Nanobody variants against the Clp protease proteolytic subunit

The target was the proteolytic subunit of the bacterial ATP-dependent Clp protease, which degrades proteins in the cell. The binding site covered several beta strands and the charged loops around them.

Target sequence: MIIPTIIEKNVGYDIFSRLLKDRIIFVGGREGEVDTASATMIIAQLLYLDAEDSEREINLYINSPGGLVTAGLAIYDTMQFIKAPITTICMGQAMSFGAVLLAAGSKGKRYALPHARIMIHQPLIWGGGISGQVTDIEIESNELRKNKEHLLDILAHHTGQDKEKIRQDSERNYYMSAQEAKAYGLIDEVLDLKK

Starting nanobody sequence: QGQLVESGGGLVQPGGSLRLSCADAGDYVSHYTMAWYRQAPGKERELVARILTVGLTAYADFVKGRFTISRDNAKSTLYLQMNSLKPEDTAMYYCARDTPGKEGKYYWGQGTRVTVSA

Predicted starting complex, target first:
Amino acid sequence: MIIPTIIEKNVGYDIFSRLLKDRIIFVGGREGEVDTASATMIIAQLLYLDAEDSEREINLYINSPGGLVTAGLAIYDTMQFIKAPITTICMGQAMSFGAVLLAAGSKGKRYALPHARIMIHQPLIWGGGISGQVTDIEIESNELRKNKEHLLDILAHHTGQDKEKIRQDSERNYYMSAQEAKAYGLIDEVLDLKK
Amino acid sequence: QGQLVESGGGLVQPGGSLRLSCADAGDYVSHYTMAWYRQAPGKERELVARILTVGLTAYADFVKGRFTISRDNAKSTLYLQMNSLKPEDTAMYYCARDTPGKEGKYYWGQGTRVTVSA
Repeated sequence: MIIPTIIEKNVGYDIFSRLLKDRIIFVGGREGEVDTASATMIIAQLLYLDAEDSEREINLYINSPGGLVTAGLAIYDTMQFIKAPITTICMGQAMSFGAVLLAAGSKGKRYALPHARIMIHQPLIWGGGISGQVTDIEIESNELRKNKEHLLDILAHHTGQDKEKIRQDSERNYYMSAQEAKAYGLIDEVLDLKK
Repeated sequence: QGQLVESGGGLVQPGGSLRLSCADAGDYVSHYTMAWYRQAPGKERELVARILTVGLTAYADFVKGRFTISRDNAKSTLYLQMNSLKPEDTAMYYCARDTPGKEGKYYWGQGTRVTVSA
């Protein structure tokens, strides 16, 4: 994939570097997944922009199916740690941990475009599952349960929904339109496309 | 320092138009999410329109389609074009930086009065 180059006042930028100058960070990047590498890059950008100006908002654009819980939590913790206000905007999809990051924006500054799809669900193990002796399986299952409880607490905090309602809704994939996500408390406003 | 000054209010007949301006000595318009709020007598201040730094907008349901928020970053000026005005639009209109400060304070101007009556 060729990344466009922008020339502005005799300075060359790739398109993402140019947008970073405007305090725009993408979650979902090239492949959309939240993994250790992509999380590290997002964290570095958050820390850089916060150090540059902790009073100006950071715009976090989310188009992501989610990904690794620990990578997502690293981004989440960094969002809570820095002082700069964070505007979150769902552009396309905010699924799984993408939805958590969307909801974690600064209060009143969480948005979605009108055709965005948002989904919450409990943590899962993709692929072939868990293997090993009984004790090994129990260790991994307990860790997954702890992650689930943390995510429910985070979502309850940011949505204002009852934790048990979120537990029930997220038992399986729970898809929402932008307006439904607003009613649920995941976002504050649906943005207009006109003009 | 950091003051927002609204202008363009006035008396207008129903169905008429006004364009409100917000001059920004603090350079907030190009760097922050900006908004227009209004407050009618005896009512709470309410959001009218919001424009994000990237130019995306949101409108309150009661004004969608009739009002347009815009800005000119070169002039550091925020605008609200109000068309098809109704008596219910009578209020003080405030330009605001919609991002709370570090102490949770909102920054807004002194307001400009819009009166819609025959």

All structures and binding effects described here were predicted by computation, and none was measured experimentally. Residues are numbered sequentially along each chain, without an antibody scheme.

In the starting model, binder CDR2 residues L52, V54 and L56 covered a hydrophobic patch that included target I24, Y61, I89, Y111 and L191. The backbones of binder T57 and Y59 hydrogen-bonded to target D192. Each candidate was made from, and compared with, the parent sequence, meaning the best design up to that point.

Y32→A in CDR1 ranked worse than the parent sequence. The tyrosine had rested against target R56, and with alanine the complex could not be modelled reliably. The ring may have helped to position the binder.

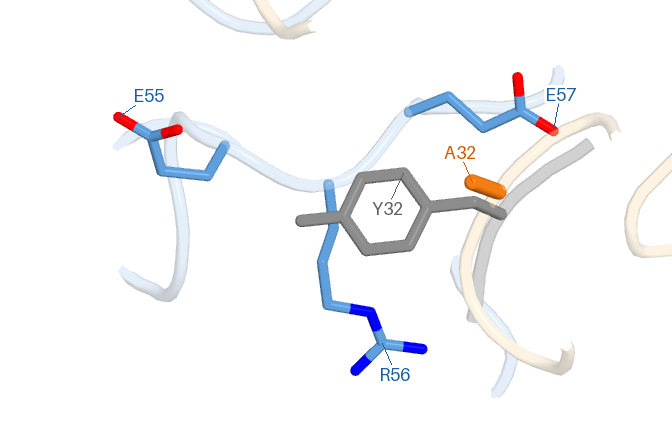
Y32→A near target E55, R56 and E57, with the old side chain in gray, the new one in orange and target residues in blue. Dashes in these pictures mark polar contacts in a single prediction; the discussion ignores those that don't recur across predictions.

T99→D in CDR3 was computed to be unfavorable. Threonine had only grazed target K109, and the candidate had no dependable binding geometry, so contacts did not explain the result.

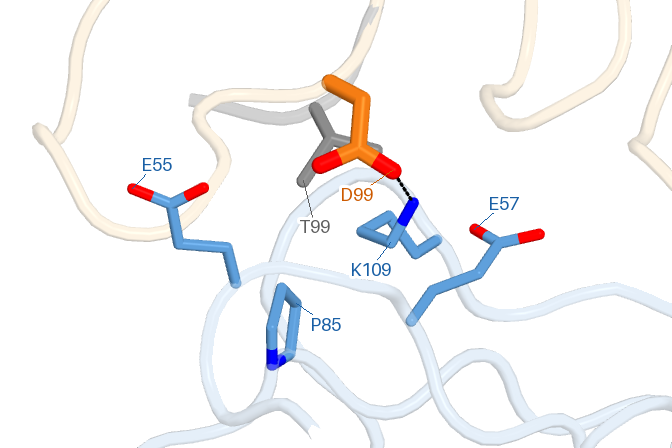
T99→D with target E55, E57, P85 and K109.

K102→P in CDR3 left the ranking about the same. Lysine had no persistent partner, whereas proline lay against target E55, and the backbone of binder D98 gained a hydrogen bond to target K109. These additions brought no net benefit.

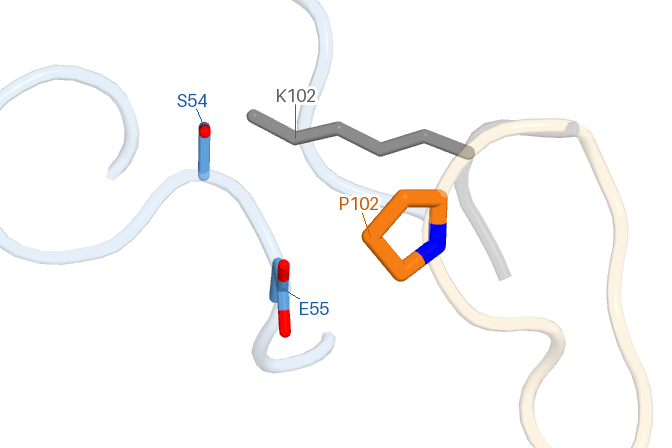
K102→P beside target S54 and E55.

T99→Q was roughly neutral. Glutamine replaced the faint contact with target K109 by a hydrogen bond to the backbone of target E55, while binder P100 settled against K109. The parent sequence was retained.

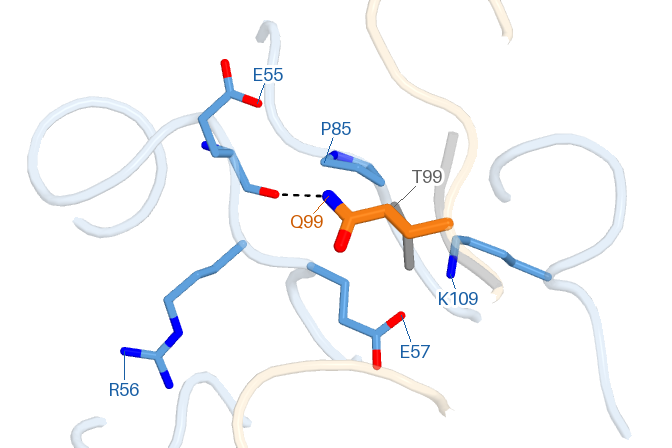
T99→Q with target E55, R56, E57, P85 and K109.

R50→Y with Y59→D, both in CDR2, ranked far worse. R50 had contacted and hydrogen-bonded to target Y111, Y59 had leaned on target D192, and the candidate could not be placed with confidence. An aspartate near D192 might have been repelled, but the effects of the edits could not be separated.

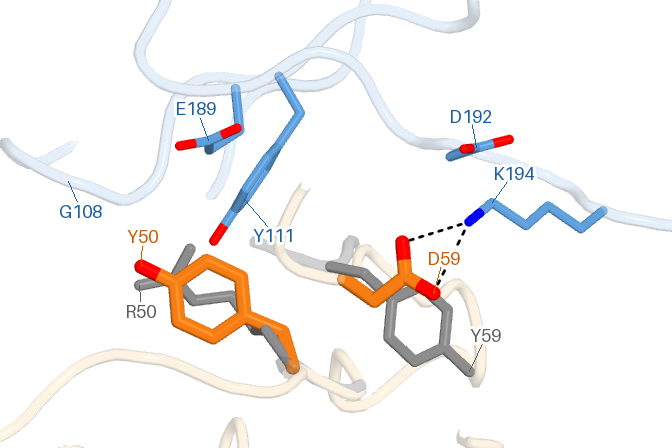
R50→Y and Y59→D with target Y111, E189, D192 and K194.

The calculation strongly disfavored L52→F. Leucine had sat among target I89, Y111 and L191, and phenylalanine yielded no trustworthy arrangement of the complex. The space may have been too tight for a rigid ring.

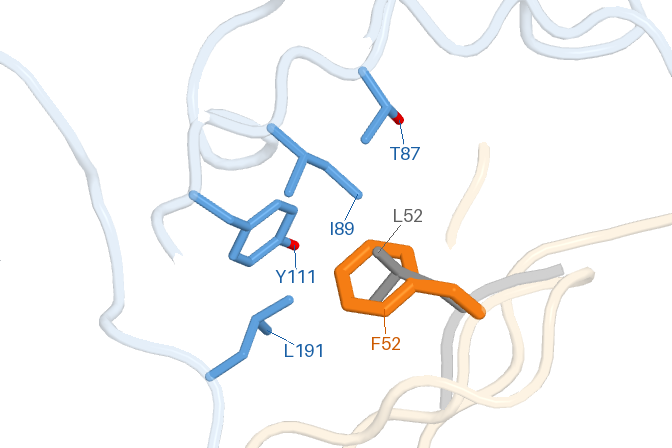
L52→F among target T87, I89, Y111 and L191.

G104→L in CDR3 ranked far better and was carried forward. Glycine had made no lasting contact, but leucine packed against target G108 and K109 and formed a main-chain hydrogen bond with the backbone of target K107. The backbone of binder G101 also bonded to K109 and binder E103 met K107, although binder T33 lost its bond to target E57. Replacing a flexible glycine with a side chain able to rest on the target probably steadied this part of CDR3.

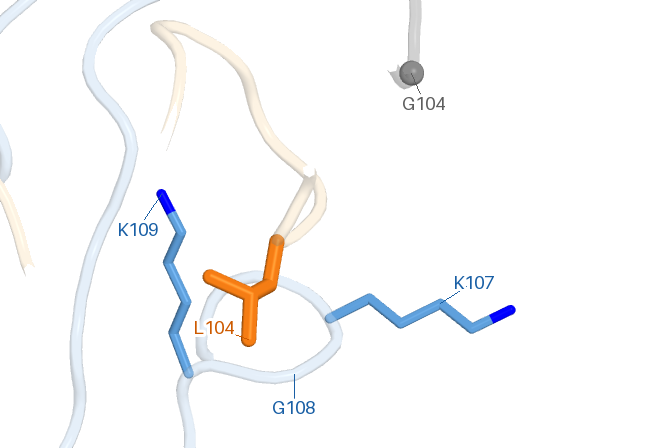
G104→L with target K107, G108 and K109, the earlier binder superimposed on the new pose.

A58→L in CDR2 was computed to be favorable and joined the parent sequence. Alanine had touched target E189 and L191, and leucine kept both while also reaching target Y111. Binder R50 exchanged its packing against Y111 for a hydrogen bond to it. The longer nonpolar side chain appeared to fill spare room at the edge of the hydrophobic patch.

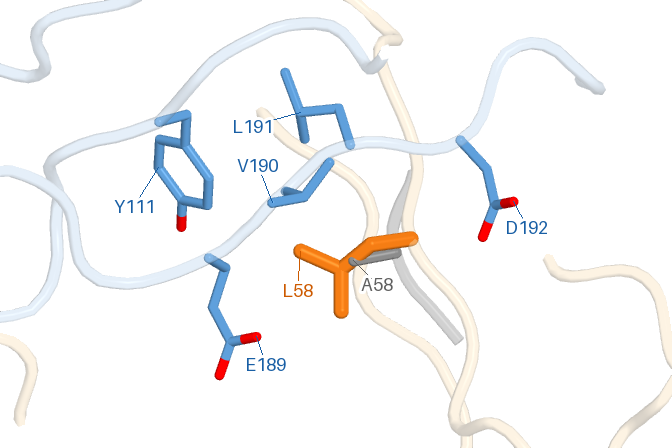
A58→L with target Y111, E189 and L191.

H31→R together with T57→F ranked better, and both were kept. Histidine had rested on target R56, which arginine only brushed. Phenylalanine preserved threonine's backbone pairing with target D192 and, in place of a hydrogen bond to the backbone of target K194, lay along the target's tail from D192 to K195. Binder framework residue K64 gained a salt bridge to D192, while binder Y59 stopped packing there. The contacts suggested F57 as the main contributor, but neither edit was tested alone.

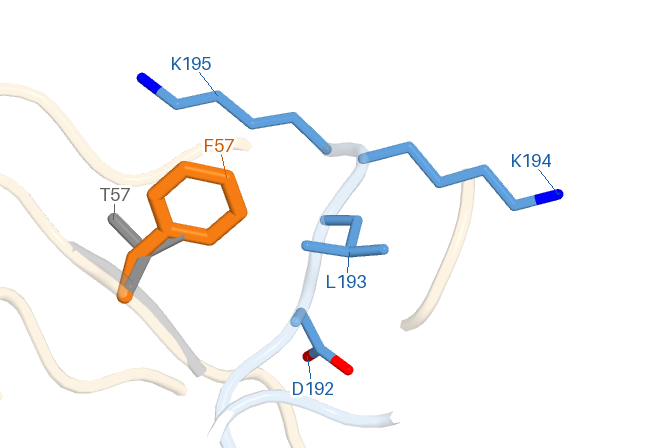
T57→F alongside target D192, L193, K194 and K195.

Y59→N combined with L104→S was computed to be strongly unfavorable. Asparagine kept the backbone bond to target D192 and bonded to it through its side chain too, but gave up tyrosine's contact with target K195. Serine kept the backbone pairing with target K107 without covering G108 and K109. Binder F57 also lost target L193, and binder G101 lost target K109. Reduced packing at either edited position could have been responsible.

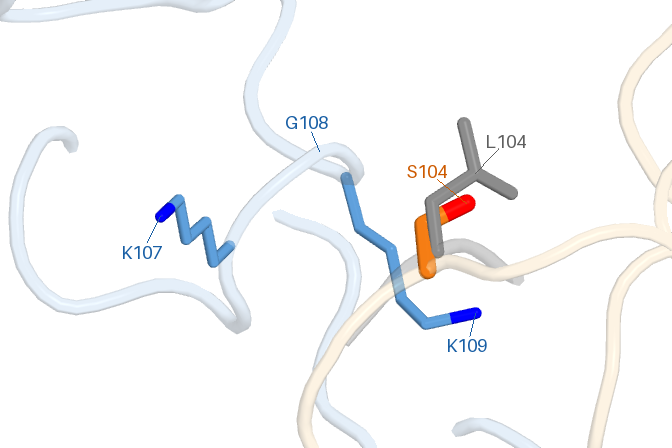
L104→S with target K107, G108 and K109.

The candidate carrying L52→K and V54→L ranked worse. Lysine formed a salt bridge with target E57 and a hydrogen bond with target T87, but lacked leucine's contact with target L191. Binder position 54 no longer touched target Y61, binder T53 lost its packing on E57 and its bond to target N59, and binder L56 came away from target I89. The new polar contacts apparently did not make up for the disturbed fit of CDR2.

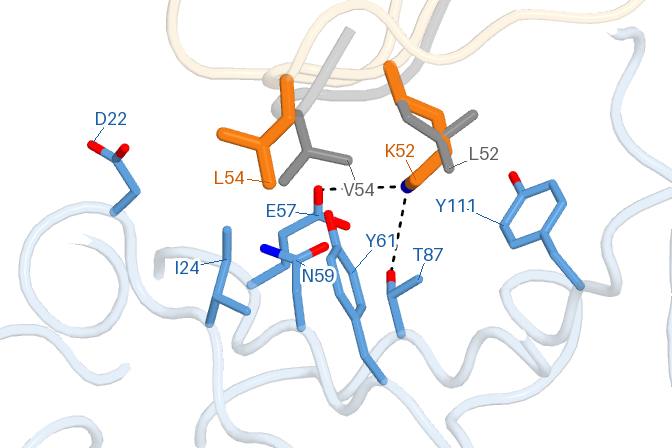
L52→K and V54→L with target I24, E57, N59, Y61, T87 and Y111.

Y59→N with K102→M was disfavored. Asparagine again traded packing on target K195 for a hydrogen bond to target D192, and binder K64 lost its salt bridge. In this parent sequence, binder K102 lay against target K83 and hydrogen-bonded to the backbones of target M79, Q80 and I82. Methionine touched target P85 and kept the main-chain pairing with target K107, but had no amino group to donate those bonds. Either edit could account for the decline.

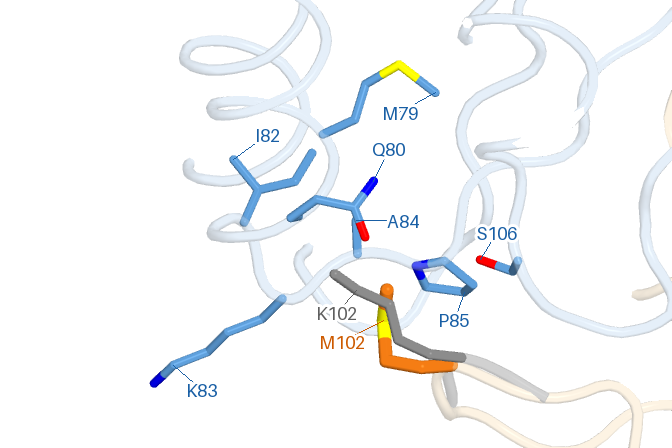
K102→M with target M79, Q80, I82, K83 and P85.

L56→V ranked worse. Leucine had spanned target I89 and L191, whereas valine reached only L191. Binder L52 lost L191 and binder K64 lost its salt bridge, although binder Y59 regained packing on target D192. Valine was probably too short for this part of the patch.

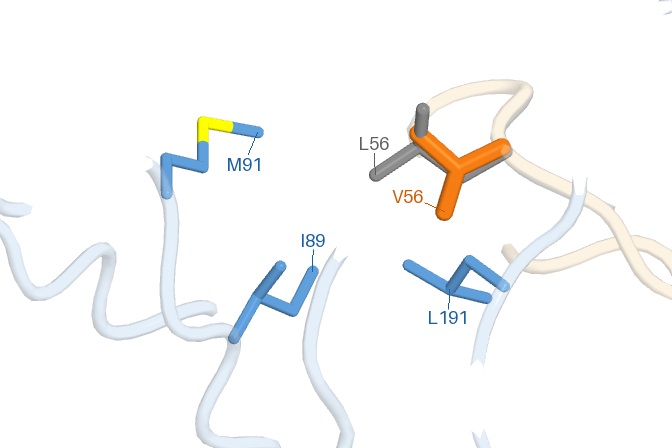
L56→V with target I89, M91 and L191.

The calculation disfavored L104→D. Of leucine's contacts, aspartate retained only that with target G108. Binder G101 lost its bond to target K109, and binder K102 and E103 came away from target K107, though K102 gained target A84. Despite the nearby lysines, this spot seemed to suit a nonpolar side chain better than a negative charge.

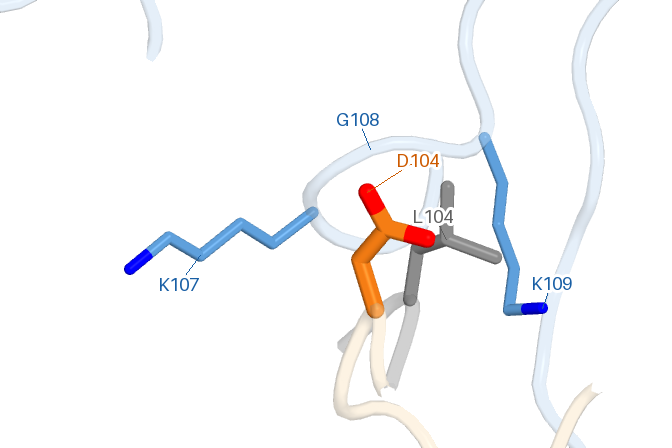
L104→D with target K107, G108 and K109.

G101→K made little difference to the ranking. The hydrogen bond to target K109 came from the backbone and survived the edit, while binder K102 lost its contact with target K83.

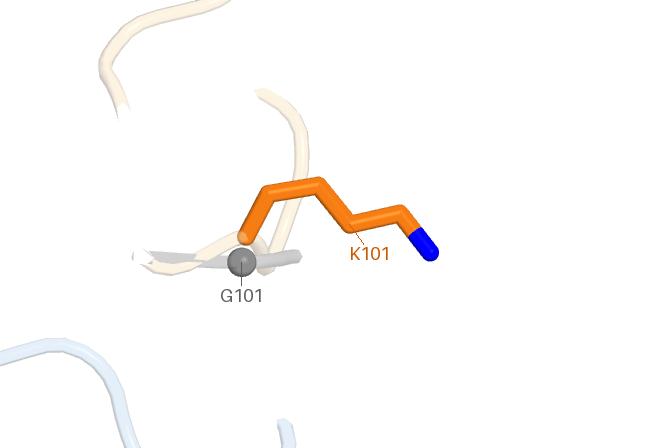
G101→K, with no target residue near enough to be shown.

R31→S with L104→Y ranked far worse. Serine, like arginine, hardly met target R56. Tyrosine still covered target G108 and K109, but the backbone bonds from binder positions 102 and 104 to target K107 and from binder G101 to K109 disappeared, as did K102's contact with target K83. Renewed contacts of binder T33 with target E57 and binder Y59 with target D192 did not compensate. The bulky ring may have displaced CDR3, though a role for R31→S could not be excluded.

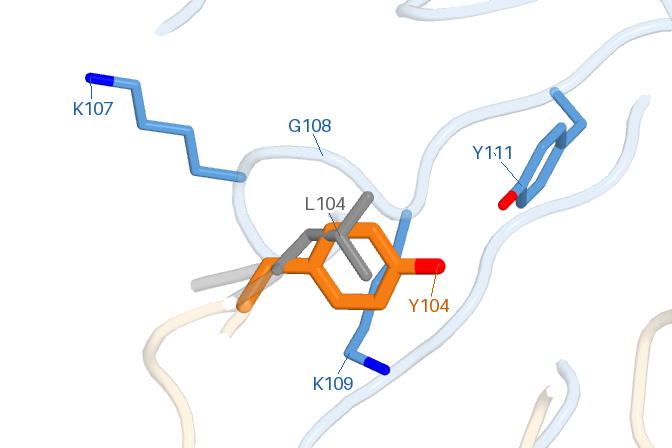
L104→Y with target K107, G108, K109 and Y111.

P100→N ranked about level with the parent sequence. Proline had rested on target E55, while asparagine bonded to that residue's backbone and touched target P85. Binder K102 lost its bonds to target M79 and Q80, so gains and losses may have cancelled.

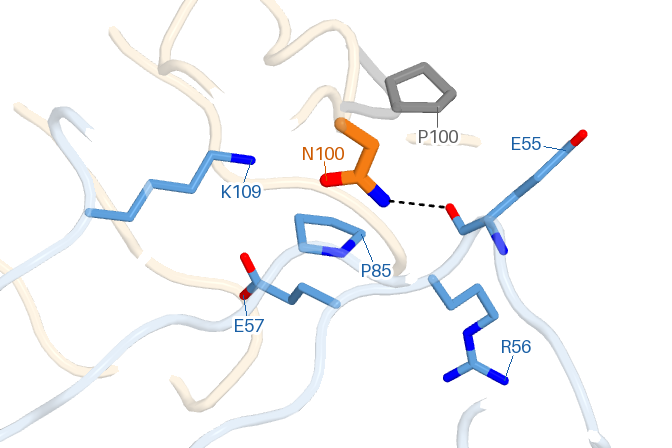
P100→N with target E55, R56, E57, P85 and K109.

G101→T was computed to be about neutral and was not kept. The backbone bond to target K109 persisted, and binder Y32 gained a hydrogen bond to the backbone of target E55. The side chain at binder position 101 seemed to matter little.

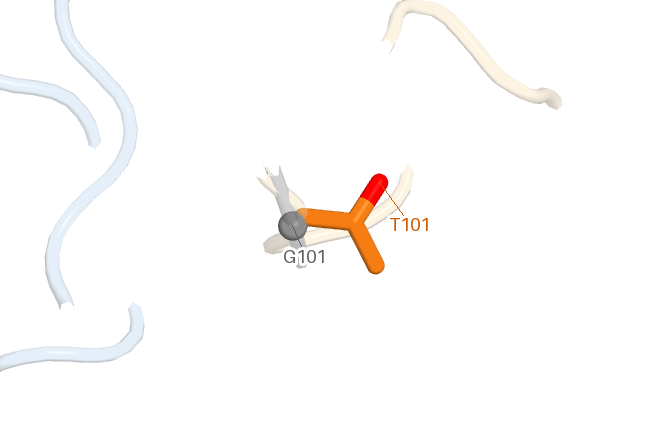
G101→T, with no target residue within drawing range.

The best design overall carried H31→R, T57→F, A58→L and G104→L. It ranked far better than the starting nanobody, and its interface was predicted with confidence.

Final nanobody sequence: QGQLVESGGGLVQPGGSLRLSCADAGDYVSRYTMAWYRQAPGKERELVARILTVGLFLYADFVKGRFTISRDNAKSTLYLQMNSLKPEDTAMYYCARDTPGKELKYYWGQGTRVTVSA

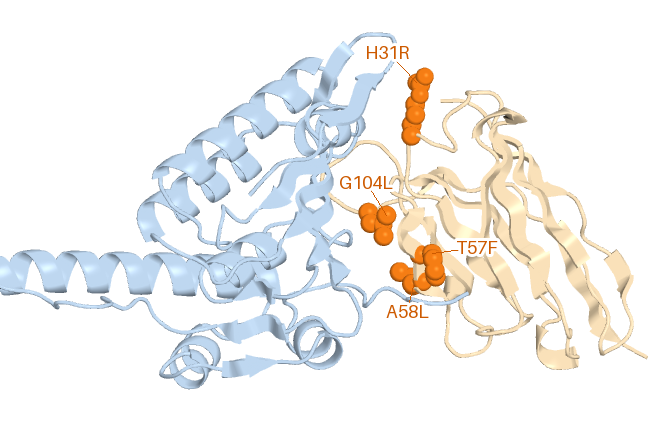
The whole final complex, with the target in pale blue, the binder in pale orange and side chains that differ from the start as orange spheres.

Against this target, the predictions favored an interface carried by CDR2 and CDR3. In CDR2 they favored aliphatic side chains over the hydrophobic patch, namely leucine at 52, 56 and 58 alongside V54. The best design also laid aromatic F57 and Y59 along the target's tail, with their backbones bonded to target D192, while binder R50 bonded to target Y111 and binder K64 paired with D192. In CDR3 the predictions favored leucine at 104 against target G108 and K109, with the loop's backbone bonded to target K107 and K109. Binder K102 then reached the target backbone around M79 to I82, and binder positions 100 and 101 tolerated the replacements tried.

The predictions argued against phenylalanine at binder position 52, valine at 56, alanine at 32 and aspartate at 99 or 104. Serine or tyrosine at 104, lysine at 52, methionine at 102 and replacements of R50, V54 or Y59 were also disfavored, though each was tested only in a paired edit. Overall, the calculation favored added nonpolar packing that preserved the backbone hydrogen bonds, and it did not reward new polar contacts made at the expense of that packing.